Side-chain changes in an antibody Fv against a DUF3173 protein

A phenylalanine stood out from one helix of the target, a bacterial DUF3173 domain-containing protein. Around it lay a glycine-rich loop and a helical surface carrying many lysines and arginines, with a few acidic residues among them. All structures and binding effects described here were computed, and however plausible they look, none was measured.

Target sequence: MITVTKKDLIALGYGTSFAADIIREAKKLMISKGHTYYQSRKLDRVPREAVEELLGIRFQDGQAECTSCTPM

Starting Fv: VH: QVQLQESGPGLVKPSETLSLTCSISGVSISDYFWSWIRQSPGKGLEWIGYIDDDGDTDYNPSLKSRLTISVDTSKNQFSLKITSVTAADTAVYYCASIDGGDPDESEYWGQGTPVTVSS VL: EIVLTQSPATLSVSPGGRASLSCRASQSILIFLSWYQQKPGQAPRLVIYGASRRATDISPRFSGSRSGTDFNLTISRMQSGDFAVYFCQQRYGDGSTFGQGTKLEIK

Predicted starting complex, target first:
């Protein structure tokens, strides 16, 4: 499973606060699907698929790309 | 347990630099992301900027050319500087924590410190 | 800039009543909207994040919802401590903006 961190999102051009919110909401999405592993405070990464579902985008293999986001 | 406290001069002359410090206790500054927010007289809230544990920043575009936010891990503090201030910068300034990845974590806010820009 | 328009500016509700506060975003912000409560002389307090998720220690009487770019905060069985000013905040993309606030006062 390919994972995404806040730092990965920042490197792709997301702002720091938005990257953090994306990770927070992706954890909640995984928890809602029964994956209680994502309740950990220390966990800094989420599945790529969770971020894609949350944002309505598809990442390229080895990349993250937002189709509904624009840099501000 | 977690406490944030703003400090700095309450009066700043026009064209000078506003400088504030947020002192943090109860957690390590390296474990959270941090922001400054201000509230103008009459209830307007305005986000100023954001800093992560690596020093990467996001600034409000309308203020970006005059802003610096920085972190001092040795003192468990982060700071705000706004250059070339005018009366429009008069506000109550808050520091706050912003959690980056823990769905059960609270936001912590300082009590706010008023800053007046006046001759 | 993403503008958040709150309505009404002031809402009067009897104790025990139900309040519904509106926040409309000028463009899509997905679910990246928070609600804050602020009492006089105090810092804002996070009530709802992610459009609909209650912050830690917030009563289940508080509920958030979203329909497209329209967001609502609902407070059931109003108590004395619920009368305050409420702000919405978006954190979509780079930066953040707040609404102007809705004052929720005793009828």
């Amino acid at each position: 499973m390919i994972t995404v961190t806040k730092k990965d999102l920042i490197a792709l051009g997301y702002g720091t606060s938005f990257a953090a919110d994306i990770i927070r909401e992706a954890k909640k999405l995984m928890i809602s699907k029964g994956h209680t592993y994502y309740q950990s405070r220390k966990l800094d990464r989420v599945p790529r698929e969770a971020v894609e579902e949350l944002l309505g985008i598809r990442f390229q293999d080895g990349q993250a790309e937002c189709t509904s986001c624009t840099p501000m | 347990q977690v406490q944030l406290q703003e400090s700095g001069p309450g009066l700043v002359k026009p064209s000078e630099t506003l400088s504030l410090t947020c002192s943090i206790s109860g957690v390590s500054i390296s474990d959270y992301f941090w922001s400054w927010i201000r509230q103008s007289p009459g209830k307007g809230l305005e986000w100023i900027g954001y800093i992560d544990d690596d020093g990467d920043t996001d600034y409000n575009p309308s203020l970006k050319s005059r802003l610096t936010i920085s972190v001092d891990t040795s003192k468990n503090q982060f700071s705000l500087k706004i250059t070339s201030v005018t009366a429009a910068d008069t506000a109550v300034y808050y520091c706050a924590s912003i959690d980056g990845g823990d769905p059960d974590e609270s936001e912590y806010w300082g009590q706010g410190t008023p800053v007046t820009v006046s001759s | 800039e993403i503008v958040l328009t709150q309505s009404p500016a002031t809402l009067s509700v009897s104790p025990g009543g139900r309040a519904s506060l509106s926040c409309r975003a000028s463009q899509s912000i997905l679910i990246f909207l928070s609600w804050y409560q602020q009492k006089p002389g105090q810092a804002p307090r996070l009530v709802i994040y992610g459009a609909s998720r209650r912050a830690t220690d917030i009563s289940p009487r508080f509920s958030g919802s979203r329909s497209g770019t329209d967001f609502n905060l609902t407070i059931s069985r109003m108590q004395s401590g619920d009368f305050a000013v409420y702000f919405c905040q978006q954190r979509y993309g780079d930066g953040s903006t707040f609404g102007q606030g809705t004052k929720l006062e005793i009828k």

Residues are numbered sequentially along each chain, not by an antibody scheme. In the starting model, light-chain F32 and Y92 lay against that phenylalanine, target F18, while acidic heavy-chain residues faced target K7, K28 and R41. Each mutant was made from the current lead, initially the starting Fv, and compared with it.

1. The first change was light-chain Y92->F, in CDR-L3, where the tyrosine rested against target F18. The mutant came out level with the current lead in the prediction and was not kept. Phenylalanine made the same contact, suggesting that the hydroxyl added little in this setting. Elsewhere, heavy-chain D99 met target R24, and heavy-chain D52 lost its salt bridge to target K7.

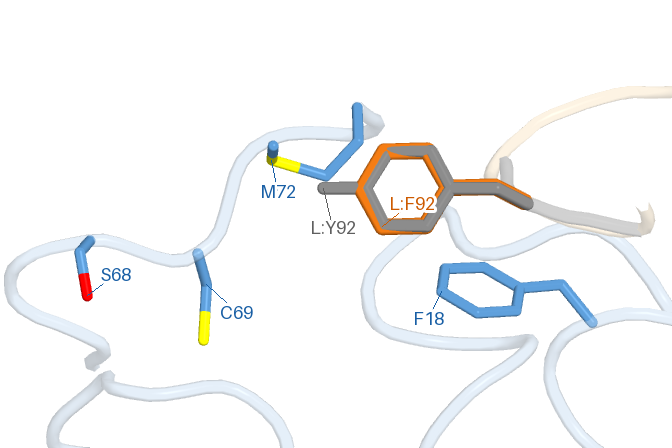
Light-chain Y92->F, with the old side chain in gray, the new one in orange and target residues, including F18, in blue. Each close-up shows one of several predicted models, with close polar atoms joined by dashes; the text follows the consensus of the predictions, so the two can differ.

2. Heavy-chain E105->D shortened a CDR-H3 side chain that formed a salt bridge with target R41. Predicted binding was essentially unchanged, and the lead stood. The aspartate found no lasting partner, and the bridge from heavy-chain D52 to target K7 also disappeared. The pairing with R41 therefore seemed dispensable, as exposed salt bridges often are.

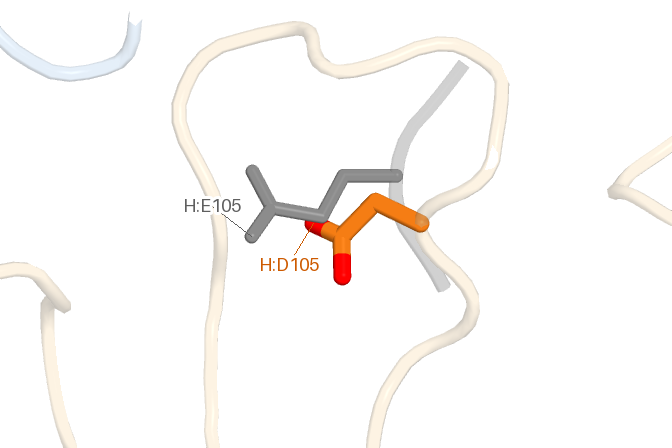
Heavy-chain E105->D, with the old binder laid onto the new pose and no target residue near enough to draw.

3. In CDR-L1, light-chain L30->Y replaced a leucine that touched target L55. This was predicted to weaken binding, and leucine stayed. The mutant could not be placed reliably on the target, so its contacts were unknown. A larger, more polar ring may have fitted poorly into a contact between leucines.

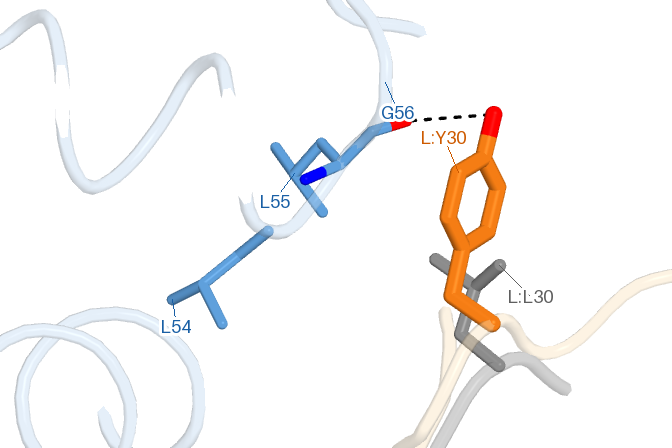
Light-chain L30->Y beside target L54, L55 and G56.

4. Light-chain D94->E lengthened a CDR-L3 residue that was hydrogen-bonded to the backbone of target G15. The prediction hardly moved, and the change was dropped. Glutamate kept the charge but made no consistent contact, which implied that the original hydrogen bond was worth little.

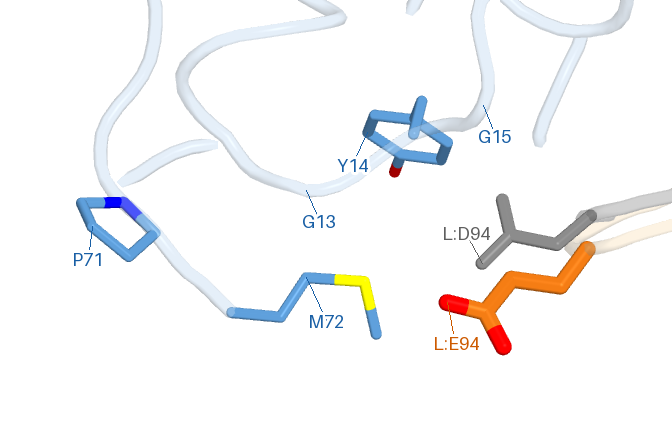
Light-chain D94->E near target G13, Y14 and G15.

5. Heavy-chain F33->K put a positive charge in CDR-H1, where the ring had lain on target A20. The mutant came out behind in the prediction and was discarded. Lysine still reached A20, but it also pressed against target K6, so repulsion between like charges was a likely cost, along with the loss of the ring. Heavy-chain D99 gained contact with target R24, while light-chain R91 no longer packed against target D21.

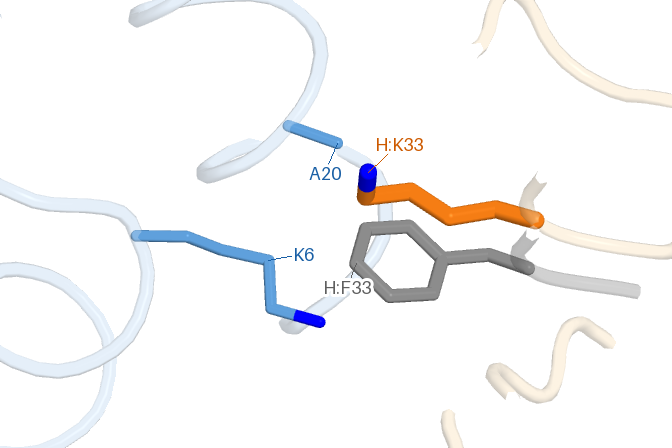
Heavy-chain F33->K with target K6 and A20.

6. Next door, heavy-chain Y32->H altered a residue that was hydrogen-bonded to target R41. Predicted binding was neither stronger nor weaker, so tyrosine remained. Histidine only grazed R41, and light-chain R91 again lost its packing against target D21. As with mutant 2, loosening a link to R41 appeared to cost little.

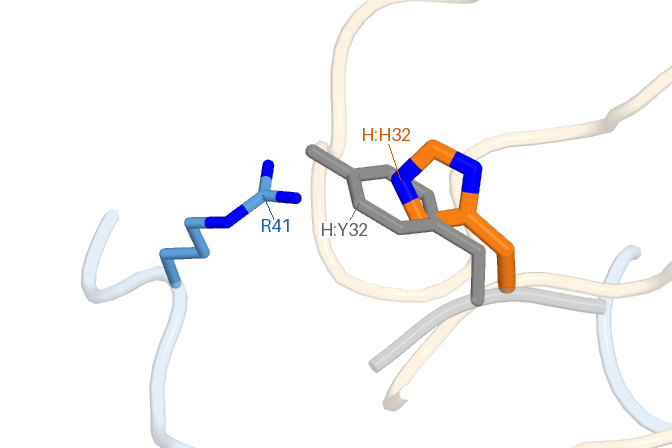
Heavy-chain Y32->H beside target R41.

7. Light-chain Y92->V exchanged the ring that lay on target F18 for a small branched side chain. The prediction was a tie, and the lead was unchanged. Valine still touched F18, so a nonpolar contact apparently sufficed in this background. Light-chain F32 picked up target E25, whereas heavy-chain D58 let go of target T16 and heavy-chain E105 lost its bridge to target R41.

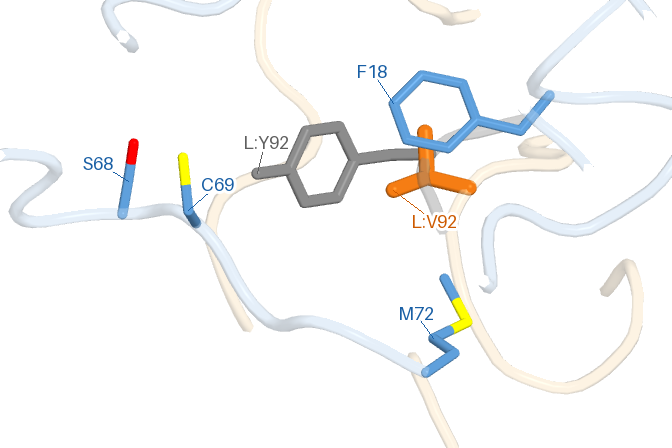
Light-chain Y92->V with target F18, S68, C69 and M72.

8. Heavy-chain D52->Q neutralized and lengthened a CDR-H2 residue that formed a salt bridge with target K7. The mutant fell far behind in the prediction and was rejected. No dependable model of the complex emerged. The bridge alone could not explain this, since it had vanished harmlessly in mutants 1 and 2. Negative charge near target K6 and K7, or the short side chain's fit within its own loop, may have mattered more.

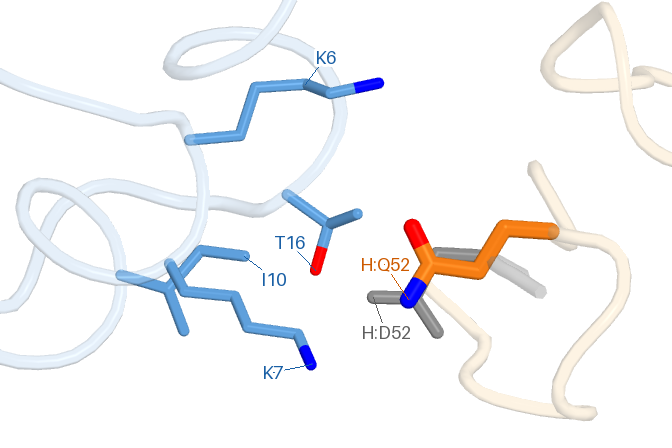
Heavy-chain D52->Q near target K6, K7, I10 and T16.

9. Light-chain R91->P removed a CDR-L3 arginine that lay against target D21 and formed a salt bridge with it, while also sitting close to the like charge of target R24. The change was predicted to weaken binding greatly and was not adopted. The mutant's position on the target was uncertain. Proline could not pair with D21, and it might also have distorted the loop.

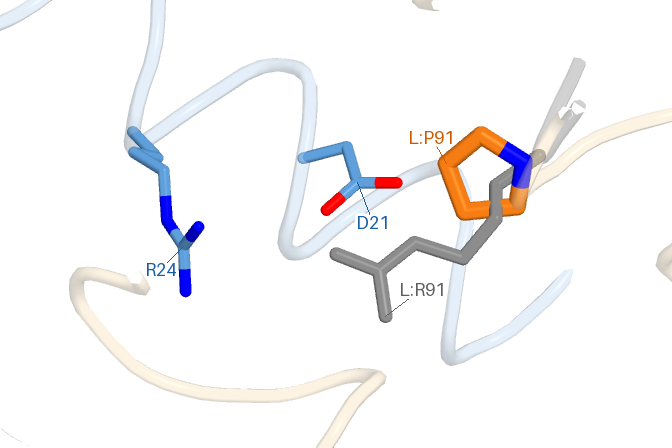
Light-chain R91->P with target D21 and R24, the mutant laid onto the earlier design's pose.

10. Light-chain R91->L put a nonpolar side chain in place of the same partner of target D21. It too came out far behind in the prediction, and arginine was retained. Again there was no trustworthy binding pose. Because leucine lacks proline's backbone constraint, the shared loss of the pairing with D21 was the simpler explanation for both results. Any relief from repulsion by target R24 evidently did not compensate.

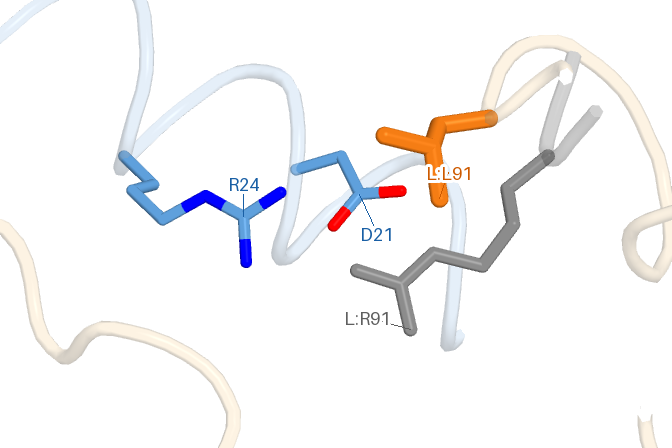
Light-chain R91->L with target D21 and R24.

11. Heavy-chain D58->G removed a CDR-H2 side chain that touched target G15 and T16 and was hydrogen-bonded to the T16 backbone. Binding was predicted to weaken, so aspartate stayed. The complex could not be modelled with confidence. Mutant 7 had lost the T16 contacts without penalty, so lost charge or the added flexibility of glycine may have contributed.

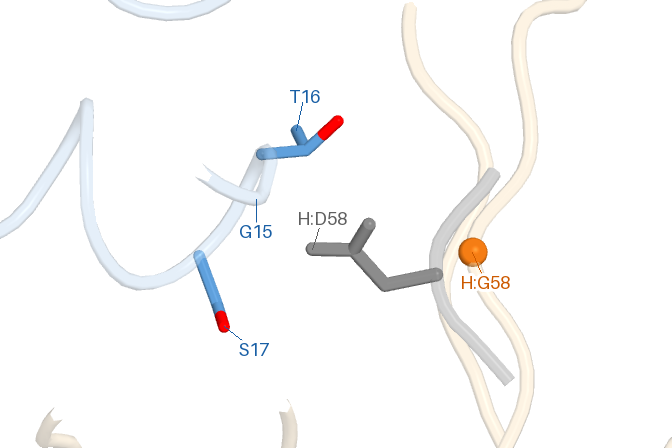
Heavy-chain D58->G near target G15, T16 and S17, the mutant laid onto the earlier design's pose.

12. Light-chain D94->S placed a small neutral residue where aspartate had bonded to the backbone of target G15. This mutant came out ahead in the prediction and became the current lead. Serine merely brushed G15, while heavy-chain D52 lost its bridge to target K7 and heavy-chain D58 lost its hold on target T16. The contacts thus did not explain the gain. Since glutamate had made no difference, one possibility was that negative charge was unfavorable beside this loop, where backbone carbonyls could repel it.

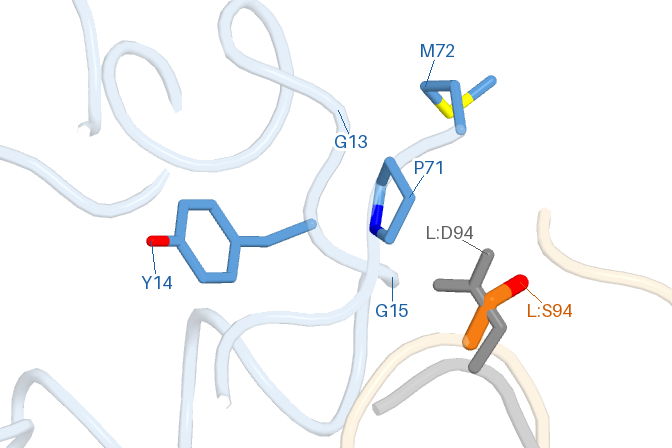
Light-chain D94->S near target G13, Y14 and G15.

13. Light-chain S94->Y then put a large ring where serine had made only glancing contact with target G15. The change was predicted to strengthen binding further and was carried forward as the current lead. Tyrosine lay against target G13 and Y14 and formed a hydrogen bond to the G13 backbone. Glycine leaves the main chain accessible, so a flat, uncharged ring with a hydroxyl probably suited this loop well. Heavy-chain F33 reached target I10, heavy-chain Y50 bonded to target S17, and heavy-chain D52 regained target K7. In exchange, heavy-chain D99 lost its backbone bond to target R24, heavy-chain P103 left target I31, and light-chain Y49 no longer packed against target K28.

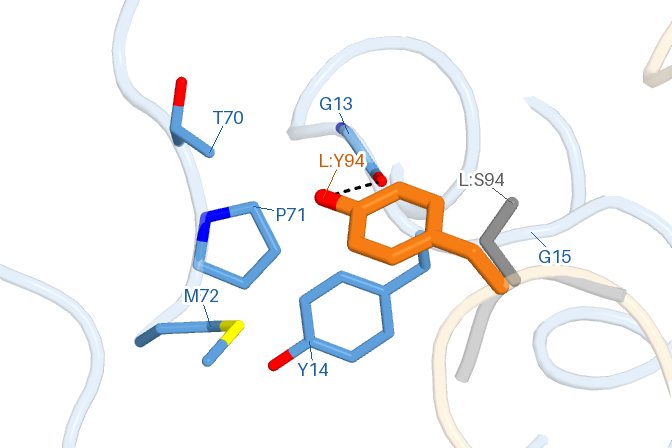
Light-chain S94->Y with target G13, Y14, G15, T70, P71 and M72.

14. Light-chain Y92->F was tried again, now alongside light-chain Y94, with the original tyrosine still resting on target F18. This time it came out far behind in the prediction and was set aside. Phenylalanine kept the F18 contact, but heavy-chain F33, Y50 and D99 lost their links to target I10, S17 and K6, respectively. Heavy-chain D58 settled against target G15 and T16, and the backbone of heavy-chain P103 bonded to target K28. The local contacts gave no reason for so large a drop, though the hydroxyl may have helped support the new arrangement. A change tolerated in one background had proved costly in another.

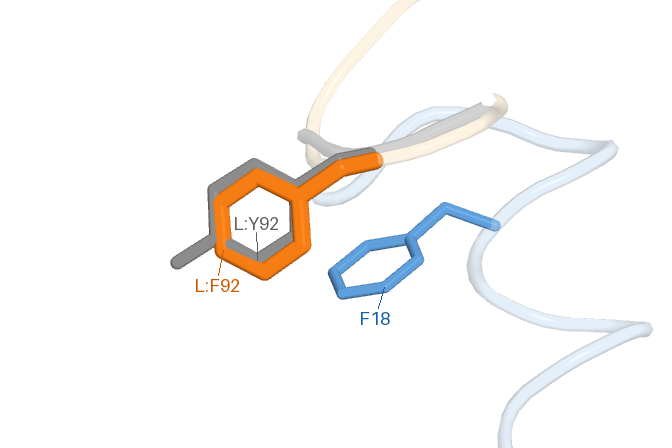
Light-chain Y92->F beside target F18.

15. Heavy-chain D104->E lengthened the CDR-H3 residue that formed a salt bridge with target K28. Predicted binding weakened, and aspartate was kept. Glutamate held no stable contact despite having the same charge, suggesting that this pairing depended on length. Heavy-chain D53 also lost a bridge to target K7, and heavy-chain F33, Y50, D58 and P103 shifted as in mutant 14, so the cost may not have been purely local.

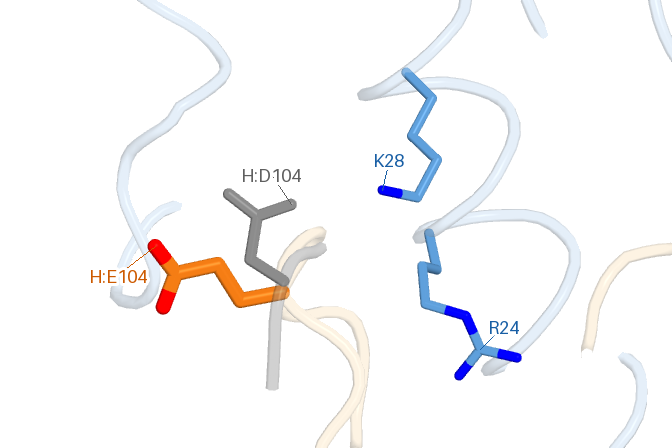
Heavy-chain D104->E with target R24 and K28.

The best design was mutant 13, which differed from the start only by light-chain D94->Y, reached by way of serine. It came out far ahead of the starting Fv in the prediction, and its interface was modelled with moderate confidence.

Final Fv: VH: QVQLQESGPGLVKPSETLSLTCSISGVSISDYFWSWIRQSPGKGLEWIGYIDDDGDTDYNPSLKSRLTISVDTSKNQFSLKITSVTAADTAVYYCASIDGGDPDESEYWGQGTPVTVSS VL: EIVLTQSPATLSVSPGGRASLSCRASQSILIFLSWYQQKPGQAPRLVIYGASRRATDISPRFSGSRSGTDFNLTISRMQSGDFAVYFCQQRYGYGSTFGQGTKLEIK

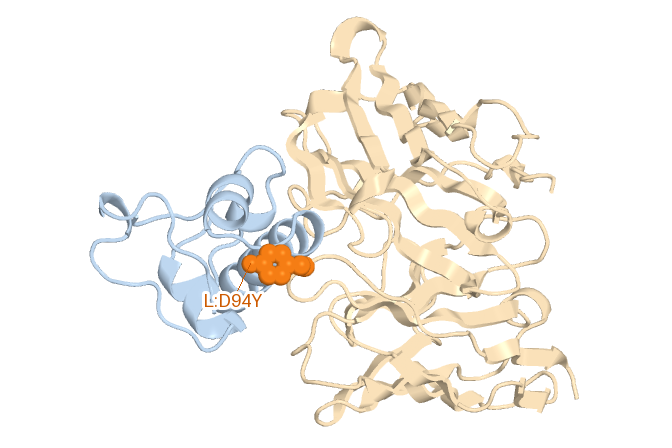
The whole final complex, with the target in pale blue, the binder in pale orange and the side chain that differs from the start as orange spheres.

For this target, the predictions favored tyrosine at light-chain 94, against the G13 to G15 loop, and arginine at light-chain 91, opposite D21. They favored short acidic side chains at heavy-chain 52 and 104, facing target K7 and K28, and aspartate at heavy-chain 58, beside target T16. The nonpolar patch around target F18 and L55 was covered by light-chain L30, Y92 and the untested F32, and position 92 needed its hydroxyl once Y94 was present. Links to target R41 seemed more forgiving. The predictions argued against lysine at heavy-chain 33 near target K6, tyrosine at light-chain 30, an acid at light-chain 94, and giving up the charge at light-chain 91 or heavy-chain 52.